The target, a bacterial type II toxin-antitoxin system RelE/ParE family toxin: MPLNYLKSYDRLFRKLTSPQQENAVKAIDALIEFINTGKKPQGLGLKKVRSDYWEIRLSVKNRIIFEFKSDIINFAFVGSHNEVKKFLKGKD

The starting binder, a nanobody of 116 residues: QLQLVESGGGLVQAGGSLRLSCTASGSTNLMGWFRQGPGKEREFVAVIILDMDYINYVDSVKGRFTISRDNAKNTLYLQMNSLKSEDTAVYYCAAGRSVSGDKMYWGKGTRVTVSS

Computed backbone of the complex, before any changes:
């Protein structure tokens, strides 16, 4: 399964604190484990938010958004719930 | 409470085939097969995730096993071809009602024994 980190994700990731960056890496690792094994790690928070867009939980307040299409994962956004809503409006 | 009932296990010669079935008592979005060999931990075999339109297999069964689902019957299948002695295990059906929930439901298992 190819994984891509879009420029939009990389820019936002660099603005995260070091603990938030560590949590983002752990959340992505948990997603990869789920996709490869069907096992749901606790607190993954995977849900569909648009036709090709999904979210996983980074923390209580923050989410990671990826596009899943043609068996390719494109990490597109990381931010708060409200920032995610604004991002997703651009994908309608 | 979701109930899962497996069937189709048995004794088969190496190189042979078996088809396992698992019927769910209600709607599911995630279904898969796991197995536990003697003295081993339970391991992933195959999964279908309907919302993602995604199927995956553990590498050791790729090209030999095929997972499929009949949505009208809430039934999951595992077609196992070219069976090997290392495929000997109790096979468990697993399911989740949605990808967003943490709850996984498990069947009681069906035994597959592959003889040389």

The site comprised a helical stretch of the target from Phe34 to Thr37, the following loop with Gly38, Lys40 and Leu46, and the aromatic strand residues Trp54, Phe66 and Phe68, with Met1 and Asp71 nearby. In the starting design, which served as the first baseline, binder Ile49, Met52, Tyr54 and Val99 covered the hydrophobic part, while hydrogen bonds reached target Asn36 and Lys40. Numbering is sequential along each chain and follows no antibody scheme. All structures and outcomes here were predicted by a model, and none was tested experimentally.

Given Gly101→Ser, the model expected binding to be essentially unaltered. Binder Gly101 had hydrogen-bonded to target Lys40 through its backbone, and serine did the same. A backbone bond needs no particular side chain, which may explain the tolerance. The baseline stayed as it was.

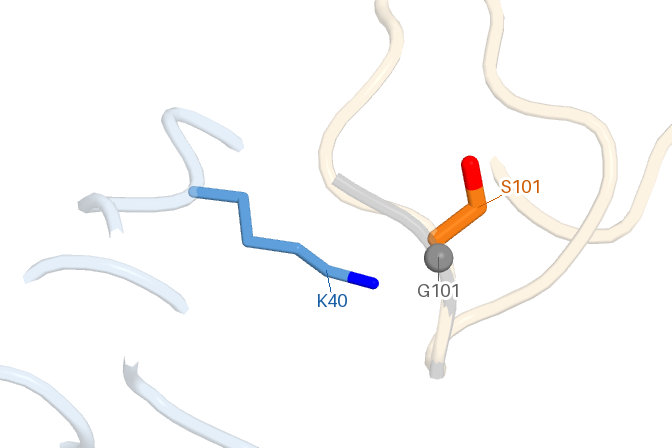
Gly101→Ser beside target Lys40, with the old side chain in gray, the new one in orange and the target in blue. Throughout, dashed lines are the polar contacts of just the one model drawn; a bond that most other predictions lack is treated as absent in the text.

Ser100→Trp made predicted binding deteriorate. The binder's serine had only grazed target Lys40, Leu46 and Lys47, and with tryptophan there the model could not place the binder reliably. The large ring may have been hard to accommodate beside this loop, and the change was dropped.

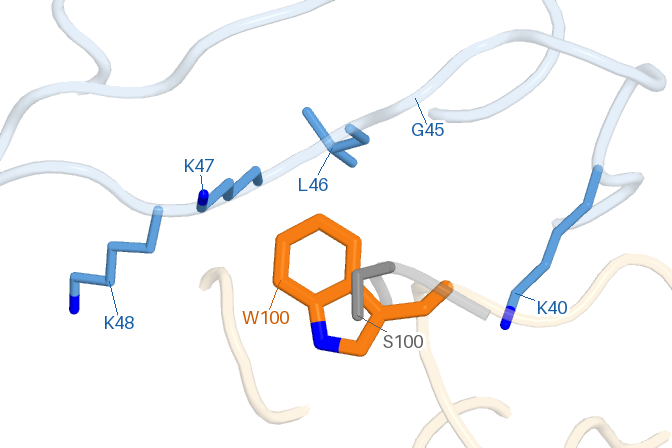
Ser100→Trp, with target Lys40 and Gly45 through Lys48.

The Asn56→Leu mutant was predicted to bind less strongly than the baseline. Binder Asn56 had hydrogen-bonded to the backbone of target Asn36. Leucine is similar in size but has no polar group to make that bond, a plausible reason why the mutant had no dependable pose. Asparagine stayed.

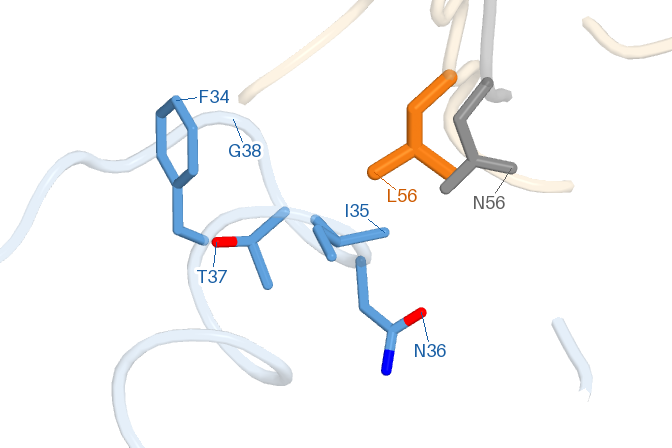
Asn56→Leu, with target Phe34 through Gly38.

With Val99→Ile in place, modelled binding stayed about level. Like the binder's valine, isoleucine touched target Trp54 and made a backbone hydrogen bond to target Lys40, and it also reached target Phe34 and Leu46. The broader contact brought no clear benefit, so valine was retained.

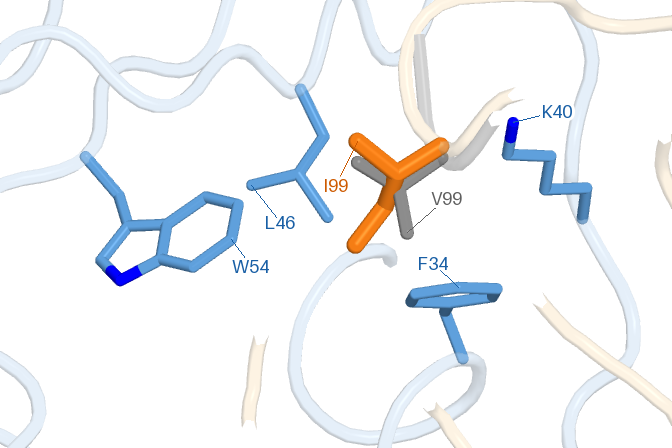
Val99→Ile, with target Phe34, Lys40, Leu46 and Trp54.

Met52→Trp + Tyr54→Arg seemed to help predicted binding, and this mutant became the baseline. Binder Met52 had rested against target Ile35, Trp54 and Phe68, and tryptophan extended that patch to Phe34 and Leu46. Binder Tyr54 had lain against target Met1, Ile35, Phe68 and Asp71. Arginine still touched Met1 and Ile35, and added hydrogen bonds to target Asn36 and the Ile35 backbone. Its long stem and hydrogen-donating tip plausibly suited a spot where hydrophobic and polar groups meet.

Elsewhere, binder Leu30 gained contact with target Gly38, binder Val99 with target Phe34, and the backbone of binder Ser100 with target Lys40. Binder Phe44, Val47 and Asp51 lost contact with target Asn36, Gly38 and Trp54, respectively. This mutant alone could not show which change deserved the credit.

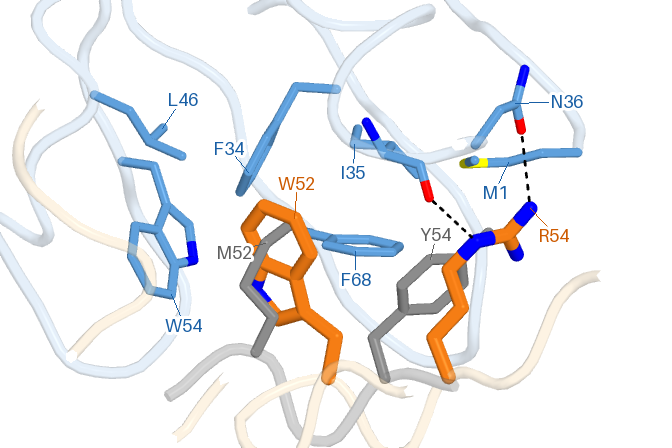
Met52→Trp + Tyr54→Arg, with target Met1, Phe34, Ile35, Asn36, Leu46, Trp54 and Phe68.

Given Arg54→Gly, the model expected greatly diminished binding. Glycine has no side chain to lie against target Met1 and Ile35 or to replace the arginine's hydrogen bonds, and the binder's placement became uncertain. This suggested that the baseline relied on its arginine, which was kept.

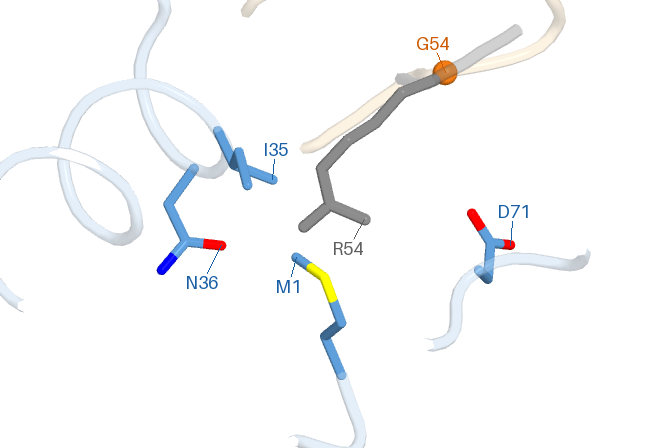
Arg54→Gly, with the mutant laid onto the earlier design's pose beside target Met1, Ile35, Asn36 and Asp71.

Trp52→Phe + Arg54→Tyr made predicted binding deteriorate sharply and was discarded. The pair offered a smaller ring to the patch around target Trp54 and Phe68, and removed the arginine that bonded to target Ile35 and Asn36. No reliable pose emerged, and the cost could not be divided between the changes.

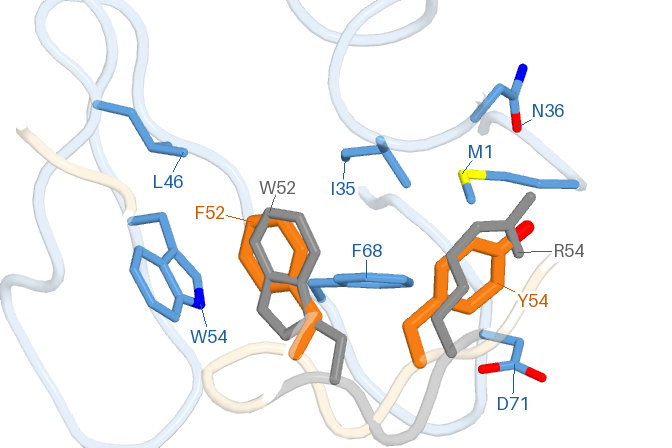
Trp52→Phe + Arg54→Tyr, with target Ile35, Asn36, Trp54, Phe68 and their neighbours.

The Arg54→Gly + Asn56→Arg mutant was predicted to bind far less strongly than the baseline. It replaced the binder side chains that bonded to target Ile35 and Asn36, and the model could not settle on a complex. An arginine two positions along apparently could not stand in for them, and neither change was kept.

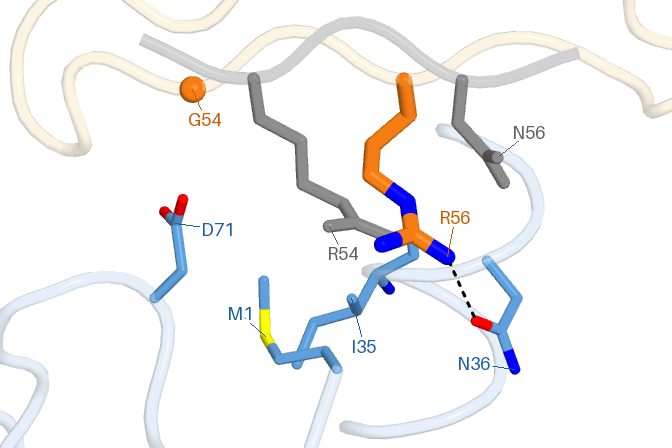
Arg54→Gly + Asn56→Arg, with target Met1, Ile35, Asn36 and Asp71.

With Arg54→Ser + Ser100→Trp in place, computed binding fell steeply, leaving the baseline unchanged. Serine was probably too short to reach target Ile35 and Asn36 as arginine had, and tryptophan near target Lys40 had already been unfavorable alone. The pose was too uncertain to show what either new side chain did.

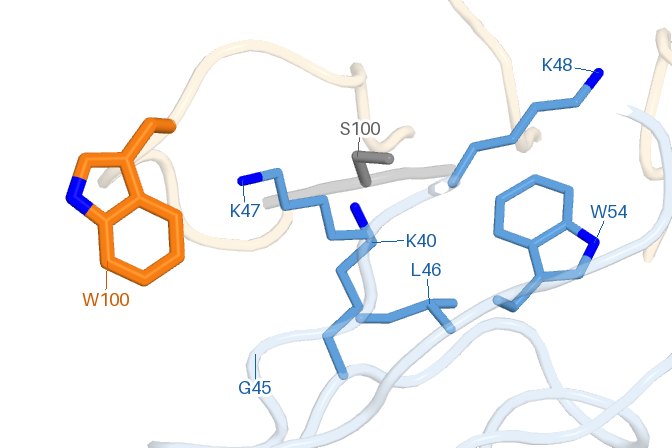
Ser100→Trp, with the mutant laid onto the earlier design's pose beside target Lys40, Gly45 through Lys48 and Trp54.

Arg54→Gln seemed to hurt predicted binding badly. Glutamine can donate hydrogen bonds, but it is shorter than arginine and uncharged, so it may have been unable to sustain the bonds to target Ile35 and Asn36. The model found no trustworthy placement, and arginine stayed.

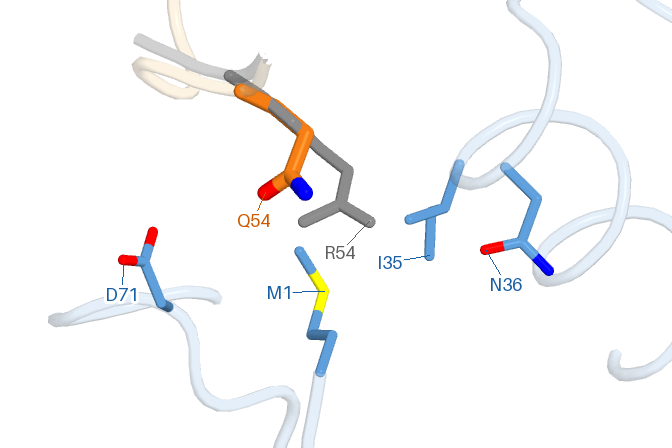
Arg54→Gln, with target Met1, Ile35, Asn36 and Asp71.

Given Val47→Thr + Ser100→Trp, the model expected much weaker binding, and the pair was set aside. Binder Thr47 kept valine's contact with target Thr37, bonded to its backbone and touched target Gly38. Binder Trp100 kept the backbone bond to target Lys40 and reached target Lys48, while binder Leu30 and Asp51 regained contacts. Binder Asn56, however, switched its hydrogen bond from the backbone of target Asn36 to that of Ile35. That might reflect a less comfortable fit, but the contacts did not clearly explain so large a loss.

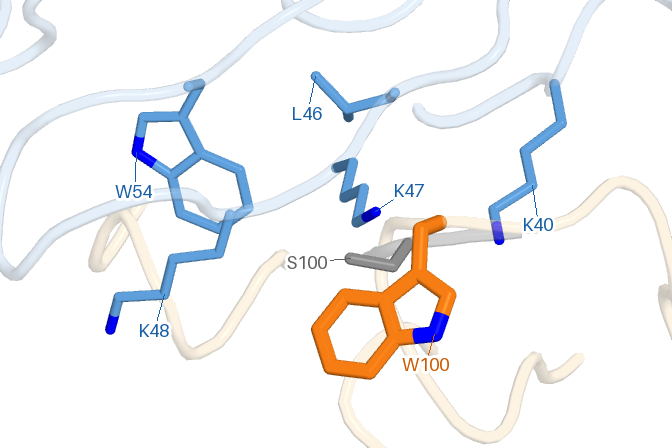
Ser100→Trp, with target Lys40, Leu46, Lys47, Lys48 and Trp54.

Gly101→Ser, made on the current baseline, improved predicted binding and was carried forward. Serine kept glycine's backbone bond to target Lys40 but lost a backbone-to-backbone bond with target Leu46. Next door, binder Ser100 gave up its own bond to Lys40 and bonded to the Leu46 backbone instead. This exchange did not obviously account for the gain. Since the same change had been neutral in the starting design, its value apparently depended on the rest of the interface.

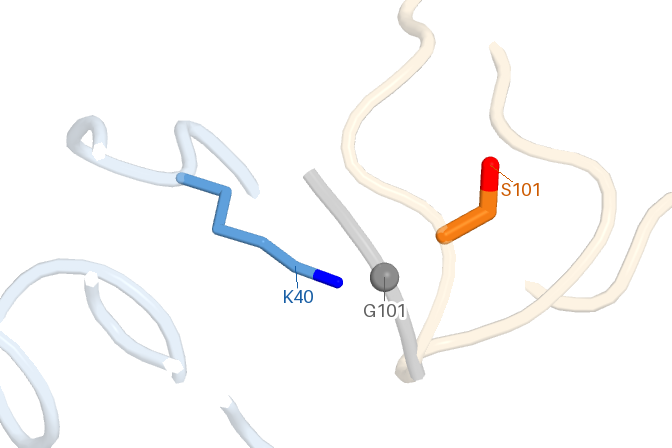
Gly101→Ser, with target Lys40.

The Trp52→Met mutant was predicted to bind more strongly and became the baseline. Methionine kept the contacts with target Ile35, Trp54 and Phe68, gave up Phe34 and Leu46, and reached Phe66. Binder Ile49 now touched target Phe34, while binder Arg54 left target Met1 and binder Ser100 lost its bond to target Leu46. A flexible chain may have fitted among the aromatic rings better than a rigid one. Because this restored the starting residue, it also pointed to arginine as the useful half of Met52→Trp + Tyr54→Arg.

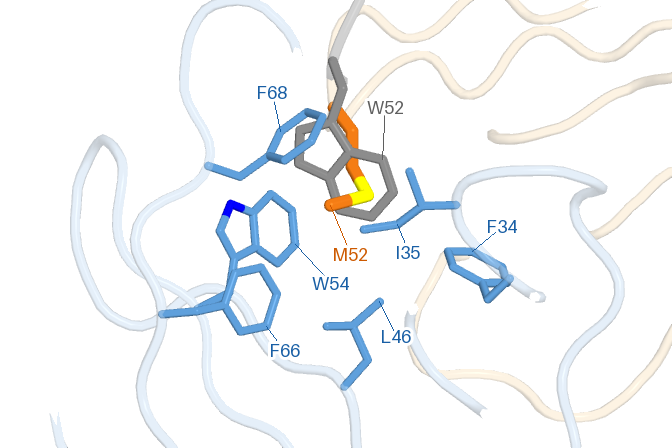
Trp52→Met, with target Phe34, Ile35, Leu46, Trp54, Phe66 and Phe68.

With Val47→His + Ser100→Tyr in place, modelled binding fell sharply. Binder Val47 had rested on target Thr37, and binder Ser100 had only brushed target Lys40 and Leu46. Either new ring may have crowded the interface, but the placement was too uncertain to tell. Both were dropped.

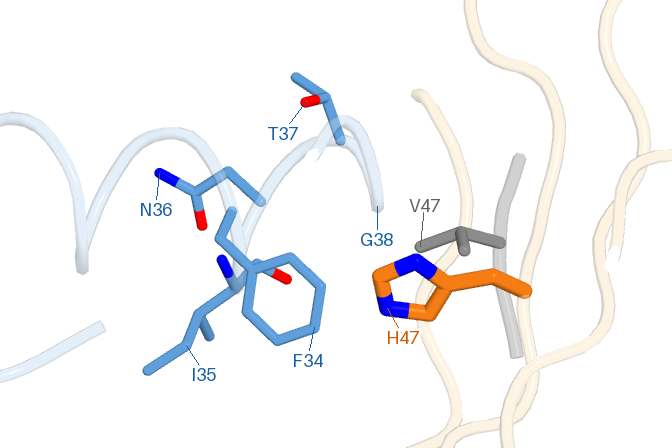
Val47→His, with target Phe34 through Gly38.

Ile49→Val seemed to do great harm to predicted binding. Binder Ile49 had lain against target Phe34 and Ile35, and removing a single carbon left the model without a dependable complex. The extra length was probably needed to fill the space against the helix, and isoleucine was retained.

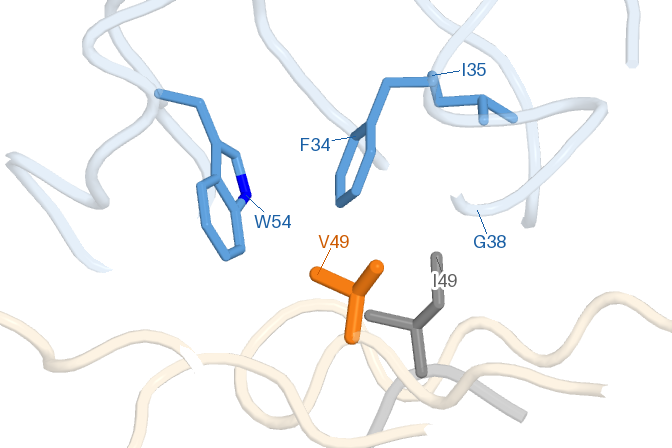
Ile49→Val, with target Phe34, Ile35, Gly38 and Trp54.

Given Arg54→Lys, the model expected diminished binding. In this baseline, binder Arg54 touched target Ile35, hydrogen-bonded to its backbone and to target Asn36, and formed a salt bridge with target Asp71. Lysine kept the Ile35 contact and the salt bridge but lost the hydrogen bonds. Its milder penalty, compared with glycine or glutamine earlier, suggested that length and charge did part of the job and arginine's branched tip did the rest. Arginine remained.

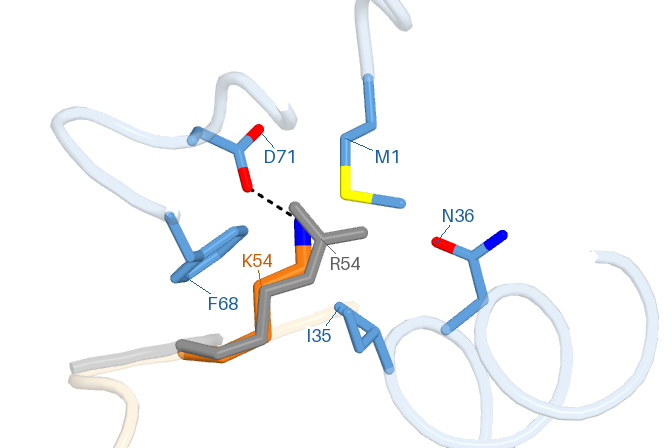
Arg54→Lys, with target Met1, Ile35, Asn36, Phe68 and Asp71.

Arg54→Tyr + Ser101→Asp made computed binding deteriorate severely and was discarded. Tyrosine lay against target Met1, Ile35, Phe68 and Asp71, without arginine's hydrogen bonds or salt bridge. Aspartate preserved the backbone bond to target Lys40. Binder Val47, Ile49 and Val99 also lost contact with target Thr37, Ile35 and Phe34, respectively. Losing arginine was a likely cause, although the aspartate's share could not be separated.

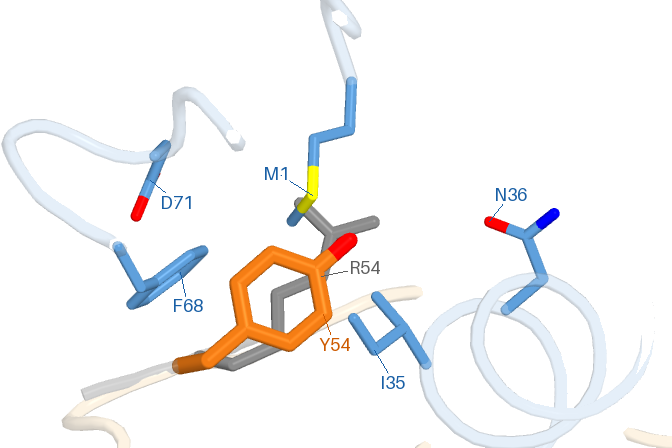
Arg54→Tyr, with target Met1, Ile35, Asn36, Phe68 and Asp71.

The Asn56→Tyr mutant was predicted to bind far less strongly than the baseline. Tyrosine spread over target Ile35 through Gly38 and bonded to the backbone of Ile35 instead of Asn36. Binder Met52 gained contact with target Phe34, but binder Leu30 left target Phe34 and Gly38, and the binder's own Phe34 left target Lys39. The ring may have wedged that side of the interface apart. Together with the leucine result, this suggested a need for a small polar side chain, and asparagine stayed.

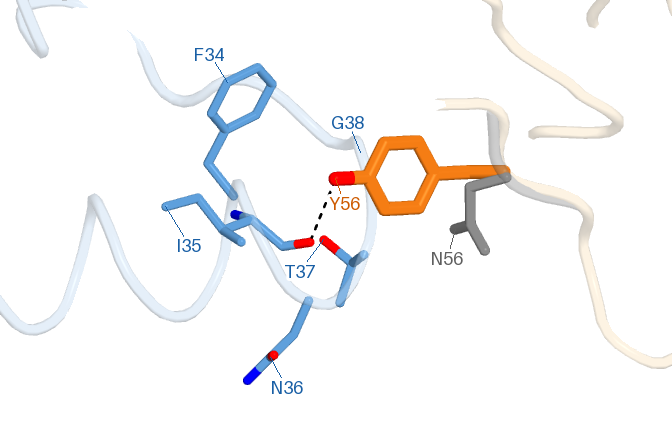
Asn56→Tyr, with the old binder laid onto the new pose beside target Phe34 through Gly38.

With Leu30→Ile + Ile49→Leu in place, predicted binding stayed about level, and the baseline was kept. Binder Ile30 still touched target Phe34 and Gly38, and binder Leu49 still touched target Phe34 and Ile35. Binder Asp102 gained contact with target Gln42, while binder Val99 lost target Trp54. Both changes preserved size and hydrophobicity, which may be why the pair was tolerated when the smaller valine at position 49 was not.

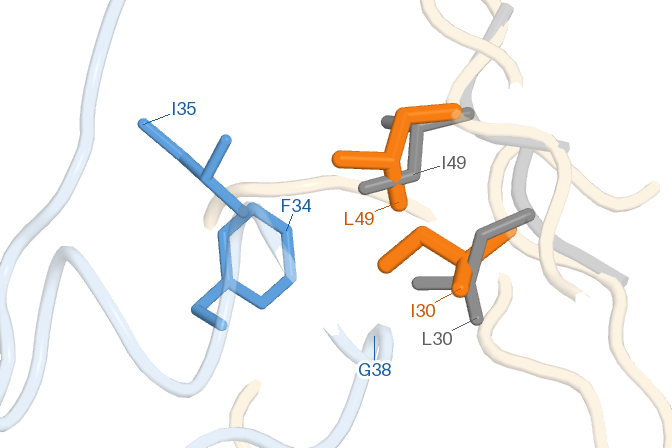
Leu30→Ile + Ile49→Leu, with target Phe34, Ile35 and Gly38.

The best design overall was the baseline reached with Trp52→Met. It differed from the start only by Tyr54→Arg + Gly101→Ser, yet was predicted to bind far better, in a pose the model was confident of.

Its sequence: QLQLVESGGGLVQAGGSLRLSCTASGSTNLMGWFRQGPGKEREFVAVIILDMDRINYVDSVKGRFTISRDNAKNTLYLQMNSLKSEDTAVYYCAAGRSVSSDKMYWGKGTRVTVSS

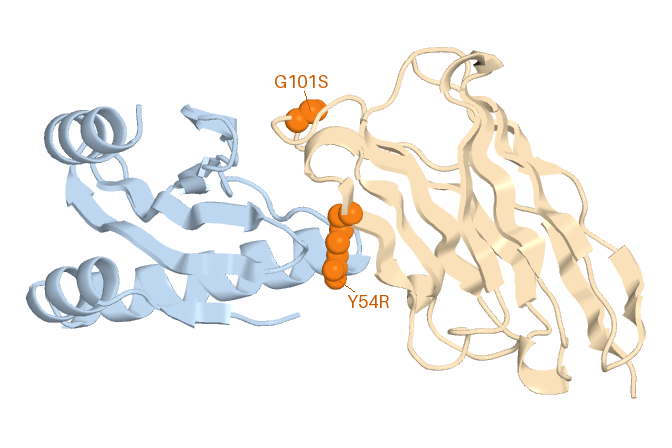
The whole final complex, with the target in pale blue, the binder in pale orange and the side chains that differ from the start as orange spheres.

Against this target, the predictions favor a closely fitted hydrophobic centre with specific polar bonds at its edge. In the centre, they favor a flexible methionine at binder position 52 against target Ile35, Trp54, Phe66 and Phe68, aliphatic side chains of leucine or isoleucine size at positions 30 and 49 around target Phe34, and valine or isoleucine at 99. Binder Phe44 and Val47 add support at target Thr37. At the edge, they favor arginine at binder position 54 to engage target Ile35, Asn36 and Asp71 together, asparagine at 56 for the Asn36 backbone, and small residues such as serine at 100 and 101, where the binder's backbone holds target Lys40.

The predictions argue against replacing binder Arg54, even with lysine, shortening Ile49, making position 56 nonpolar or bulky, or putting a large ring at 100. Several mutants touched more of the target and did no better, so the fit and chemistry of a side chain appeared to matter more than how much it touched.